The target is a YopX protein domain-containing protein, with this sequence: MKIGTDKNGKEIKIGDVLLYRELVGTEVEDEGDEVEYEEFDHYIQVLEKDNEVIVCDLDSDEWWFLHQFSFSDYKIVSDY

Our starting binder is a nanobody, numbered sequentially along its chain: EVQLVESGGGLVQAGGSLRLSCVASGITALPAIMAWYRQPPGNERDWVATIIGGSTAYADSVKGRFTVSRDNAKNTLYLQMNSLEPEDTATYYCWDKFFDIWGQGTLVTVSS

Every structure here, and every gain, loss or lack of change in binding, is a computed estimate rather than a measurement.

## Mutant 1: I52L

We begin in the binder's CDR2 loop, where Ile52 rests against Tyr80, the last residue of the target chain. If I52L is introduced, binding is predicted to weaken. The mutant cannot be placed reliably on the target, so we have no new contacts to inspect. Leucine matches isoleucine in size but branches farther from the backbone, which suggests that shape matters here. The starting design remains the parent, the best design so far and the one we build on.

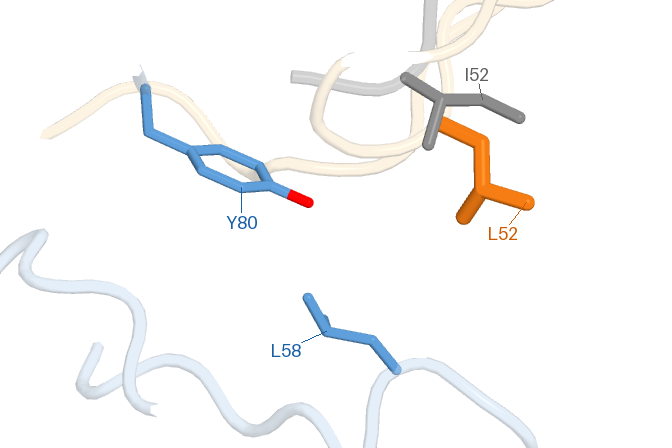
I52L beside target Leu58 and Tyr80, with the old side chain in gray, the new one in orange and target residues in blue. Dashes in these pictures mark polar contacts in a single prediction; the text counts only contacts that most of the models share.

## Mutant 2: F98M

Now to CDR3, where the binder's Phe98 lies against target Ile54, Cys56 and Trp63. Modelled against the target, F98M shows a gain in affinity. Of those partners, methionine keeps only Cys56, but in CDR1 new backbone-to-backbone hydrogen bonds join binder Gly26 to target Asp50 and binder Thr28 to target Glu48. Perhaps trading a rigid ring for a flexible hydrophobic chain lets CDR1 settle closer. This mutant becomes the parent.

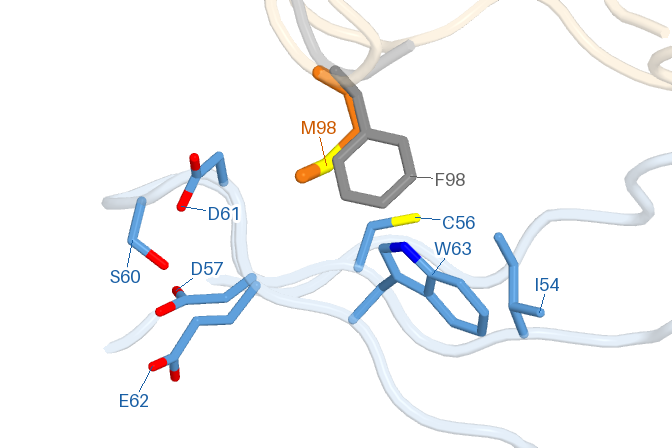
F98M among target residues including Ile54, Cys56 and Trp63.

## Mutant 3: G54F

Back in CDR2, the binder's Gly54 hydrogen-bonds to the backbone of target Tyr80. Within the binder, the G54F change sharply decreases predicted affinity. The new ring meets target Asp79 and Tyr80, but the hydrogen bond disappears, and binder Ala32 loses its contact with Tyr80. The likely reading is that making room for the ring disturbs the fit around the end of the target chain. We keep Gly54.

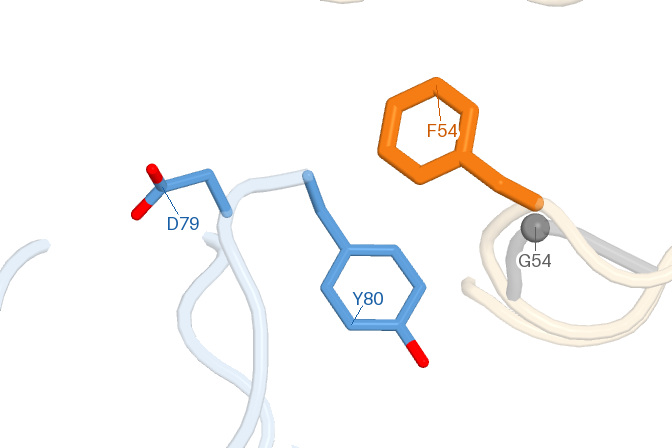
G54F next to target Asp79 and Tyr80.

## Mutant 4: G54A

Take the same glycine, bonded to target Tyr80, and add just a methyl group. G54A renders the binder neither more nor less potent in predicted binding. Alanine preserves the backbone hydrogen bond and picks up no new contact. So glycine's special flexibility seems unnecessary here, and with nothing gained, the parent stays.

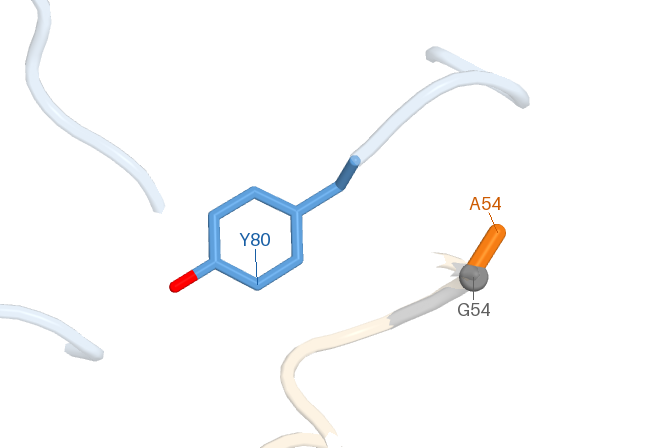
G54A next to target Tyr80.

## Mutant 5: P31S

The binder's Pro31, in CDR1, only grazes target Gln45 and Leu47. For P31S, the direction of predicted binding is steeply downward. No dependable bound structure emerges, and such light contacts hardly explain so large a loss. Because proline's ring restricts the backbone, we might infer that it holds CDR1 in shape. The substitution is dropped.

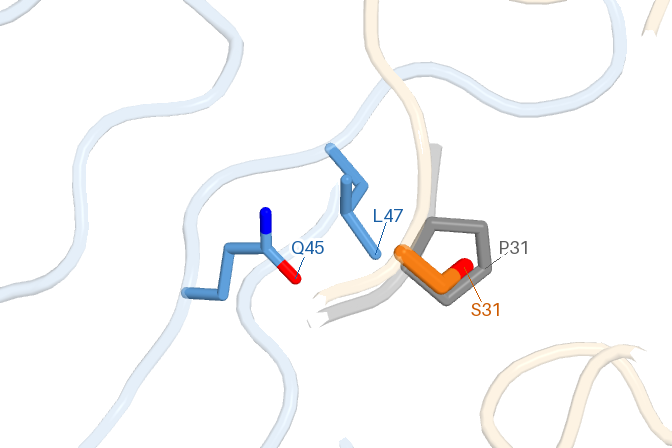
P31S near target Gln45 and Leu47.

## Mutant 6: I52V

We return to the binder's Ile52 and its contact with target Tyr80. I52V is expected to leave the binder holding the target about as tightly as the parent does. Valine is a carbon shorter, branches at the same place and still reaches the tyrosine. Apparently that extra carbon contributes little. We carry on with isoleucine.

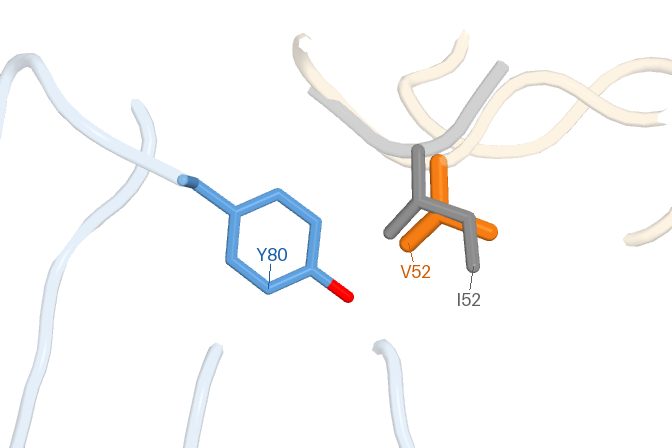
I52V beside target Tyr80.

## Mutant 7: P31L

What about a hydrophobic replacement for binder Pro31, at the fringe of target Gln45 and Leu47? If we introduce P31L, modelled binding weakens greatly. As with serine, the complex is too uncertain to interpret. A small polar residue and a larger greasy one have both fared badly, which points toward proline's backbone constraint as the missing property. Pro31 stays.

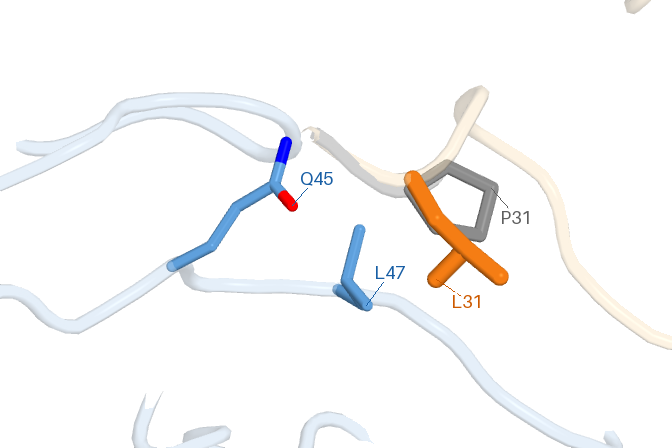
P31L near target Gln45 and Leu47.

## Mutant 8: I52F

Next, an aromatic ring replaces the binder's Ile52, where it leans on target Tyr80. Assessed against the target, I52F shows a loss in computed affinity. You might hope for two stacked rings, but phenylalanine scarcely meets the tyrosine, and the backbone bond from binder Gly26 to target Asp50 is lost. That effect on another loop suggests the ring shifts how the nanobody sits. We keep the parent.

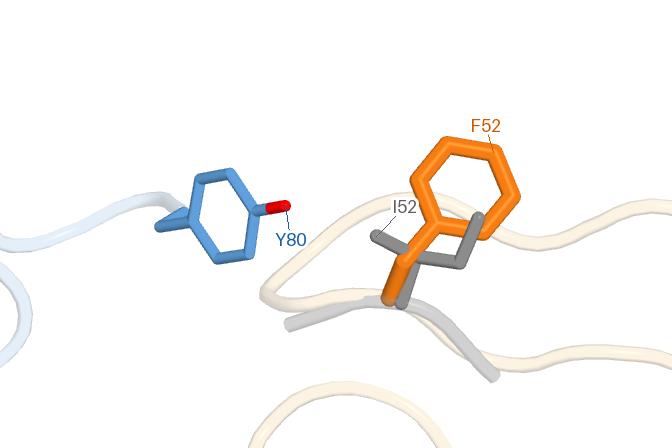
I52F beside target Tyr80.

## Mutant 9: M98E

The binder's Met98 sits against target Cys56. The M98E change greatly decreases predicted affinity and leaves us without a trustworthy bound arrangement. The neighborhood offers a plausible reason. Glutamate brings a negative charge to a hydrophobic patch, formed by target Leu47, Ile54, Cys56 and Trp63, with the acidic Asp57 and Glu62 close by. It would probably pay both for shedding water and for approaching like charges. Methionine is retained.

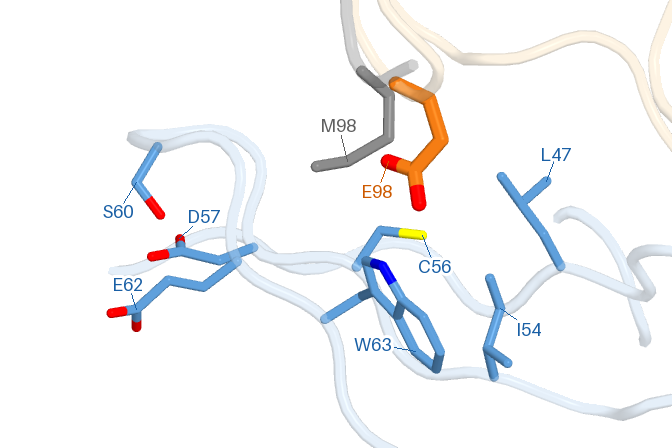
M98E laid onto the parent's pose, with target Leu47, Ile54, Cys56, Asp57, Ser60, Glu62 and Trp63.

## Mutant 10: T28I

In CDR1, the binder's Thr28 touches target Ile14 and hydrogen-bonds to target Glu48 through both backbone and side chain. T28I renders the binder less potent in modelled binding. Isoleucine keeps the backbone bond and lies against both target residues, but it has no hydroxyl to make the side-chain bond. Hydrophobic contact seems a poor exchange beside this glutamate, and we keep Thr28.

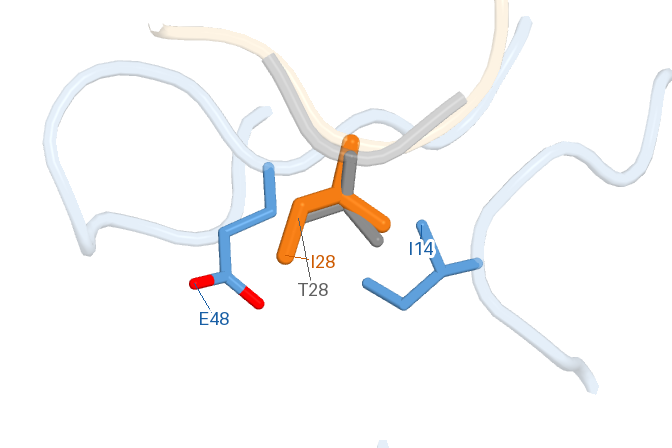
T28I with target Ile14 and Glu48.

## Mutant 11: A29P

One residue along, the binder's Ala29 just brushes target Ile14, Gly15 and Leu47. With A29P, predicted binding moves upward. Proline fits snugly against those same residues, and over in CDR3, binder Phe99 gains contact with target Cys56 and Trp63.

There is a price. Binder Thr28 loses its contact with target Ile14 and its side-chain bond to Glu48, while binder Leu30 loses its backbone bond to target Gln45. Presumably the closer packing, perhaps helped by a stiffer loop, outweighs those losses. The parent is now F98M+A29P.

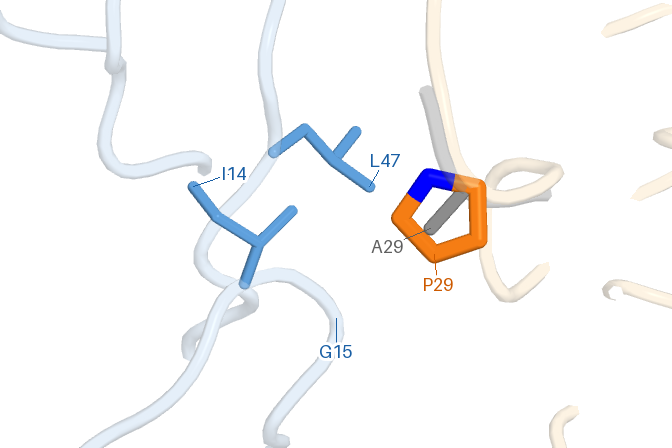
A29P with target Ile14, Gly15 and Leu47.

## Mutant 12: I52S

Here the binder's Ile52, still against target Tyr80, becomes small and polar. By prediction, I52S leaves the binder attached about as tightly, even though serine hardly reaches the tyrosine. So that contact appears dispensable. Valine and serine are tolerated while leucine and phenylalanine are not, which may mean the trouble lies in branching farther out along the side chain. The parent keeps Ile52.

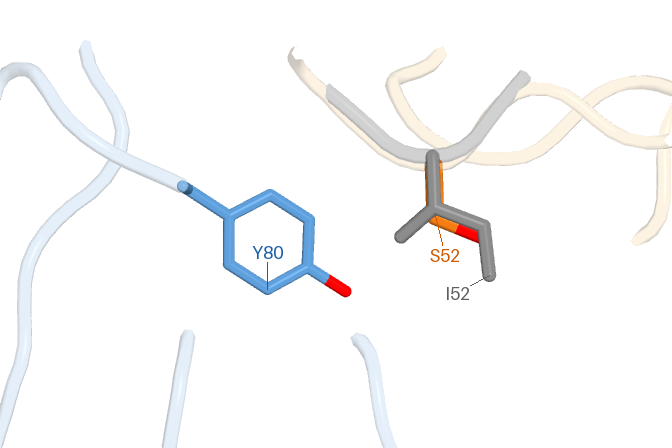
I52S beside target Tyr80.

## Mutant 13: I27G

The binder's Ile27, in CDR1, lies across target Leu47 and Lys49. If I27G is introduced, binding is expected to weaken severely. We get no reliable picture of the complex. Glycine removes the hydrophobic side chain and also loosens the backbone between binder Gly26 and Thr28, both of which hydrogen-bond to the target. Either effect could be responsible, and Ile27 stays.

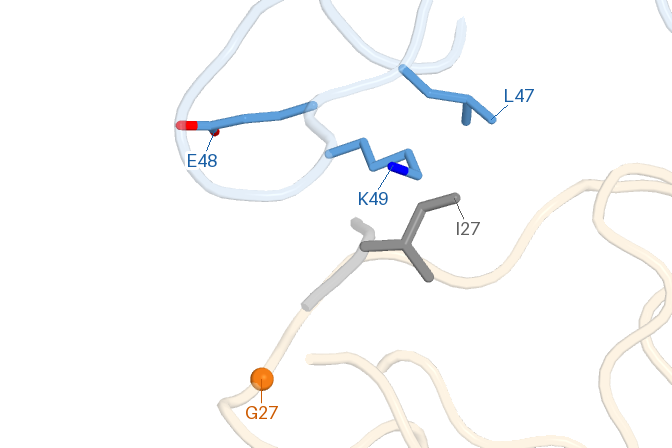
I27G laid onto the parent's pose, with target Leu47, Glu48 and Lys49.

## Mutant 14: G26P

Next door, the binder's Gly26 makes its backbone hydrogen bond with target Asp50. Modelled against the target, G26P shows a large loss in affinity. Proline touches Asp50, but the bond is gone. Binder Glu1 also loses its bond to Asp50, and binder Phe99 lets go of target Cys56 and Trp63. Proline has no amide hydrogen to donate and cannot adopt many of glycine's backbone angles, so it likely disrupts the pairing of the two chains. We keep glycine.

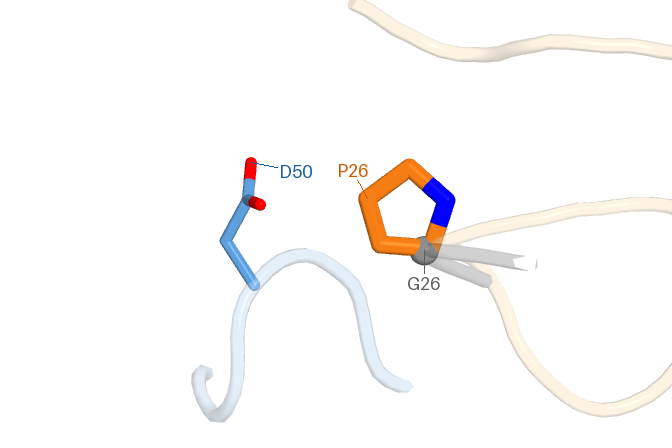
G26P next to target Asp50.

## Mutant 15: G54V

We come back to binder Gly54 and its bond to the backbone of target Tyr80, this time with a branched side chain. The G54V change does not appreciably alter computed affinity. As with alanine, the hydrogen bond survives and no contact is added. There seems to be room for a modest side chain but no reward for it, so the parent is unchanged.

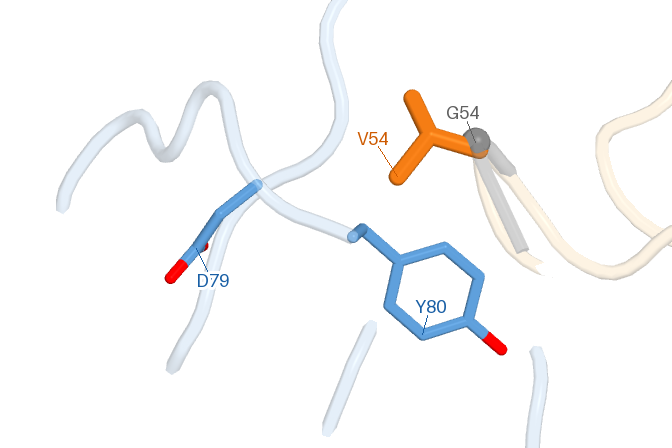
G54V next to target Asp79 and Tyr80.

## Mutant 16: P31S with Pro29 present

In the current parent, binder Pro31 sits more firmly on target Leu47 and has another proline nearby. P31S again renders the binder far less potent in predicted binding. This time we can inspect the contacts. Serine only skims target Gln45 and Leu47, and binder Ile27 loses Leu47. Binder Phe99 trades target Cys56 and Trp63 for Leu47, while binder Leu30 regains its backbone bond to target Gln45. Such a spread of changes supports a structural role for Pro31 that Pro29 cannot cover. We keep both prolines.

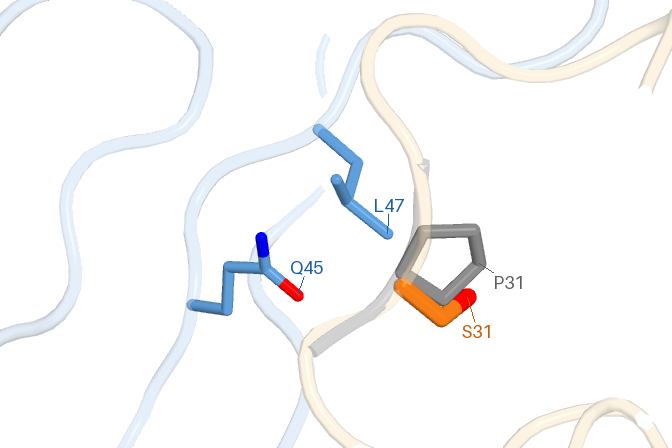
P31S near target Gln45 and Leu47.

## Mutant 17: G54Y

Now tyrosine replaces binder Gly54, the backbone partner of target Tyr80. For G54Y, the predicted direction of binding is downward. The hydrogen bond persists, and binder Met98 even gains a contact with target Asp57, so the contacts do not explain the loss. Both aromatic substitutions here do worse while alanine and valine are neutral, which suggests a size limit. The parent stands.

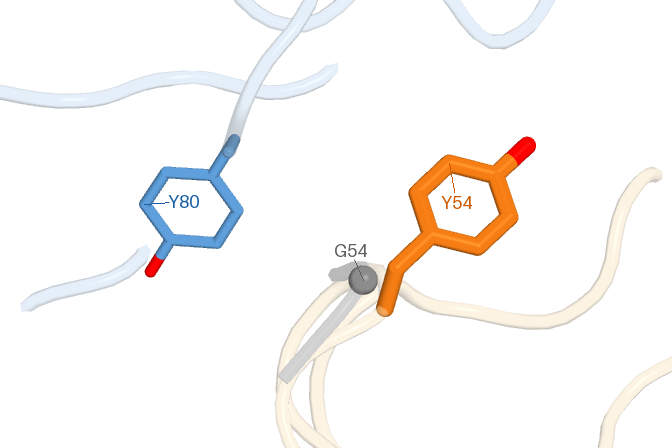
G54Y next to target Tyr80.

## What this target wants

The best design overall is A29P+F98M, with this sequence: EVQLVESGGGLVQAGGSLRLSCVASGITPLPAIMAWYRQPPGNERDWVATIIGGSTAYADSVKGRFTVSRDNAKNTLYLQMNSLEPEDTATYYCWDKMFDIWGQGTLVTVSS

It is predicted to bind far better than the starting nanobody, with moderate confidence in the modelled interface.

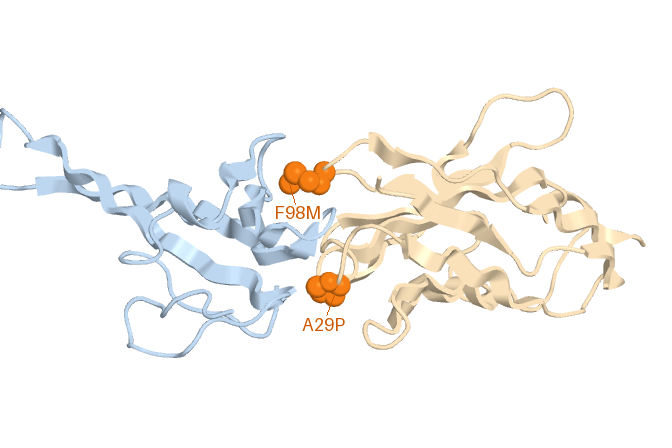
The whole final complex, with the target in pale blue, the binder in pale orange and the side chains of A29P+F98M as orange spheres.

So what do the predictions favor? First, they favor a well-shaped CDR1 that pairs with the target's backbone, binder Gly26 with target Asp50 and binder Thr28 with target Glu48. Around that pairing, binder Ile27, Pro29 and Pro31 gather nonpolar surface against target Leu47, with Pro29 also covering Ile14 and Gly15. Keep glycine at 26, a hydrophobic side chain at 27 and threonine rather than isoleucine at 28. Proline depends on its place: it is favored at 29 and 31 and costly at 26.

Second, they favor hydrophobic CDR3 residues over target Ile54, Cys56 and Trp63. Binder Phe99 covers that patch in the final model, though it is never itself substituted. At binder position 98, flexible methionine does better than phenylalanine, and a negative charge is best avoided.

Finally, in CDR2 they favor leaving target Tyr80 uncrowded. Binder position 52 accepts isoleucine, valine or serine, and position 54 keeps its backbone bond and its predicted affinity with glycine, alanine or valine. Avoid leucine at 52, and aromatic rings at either position.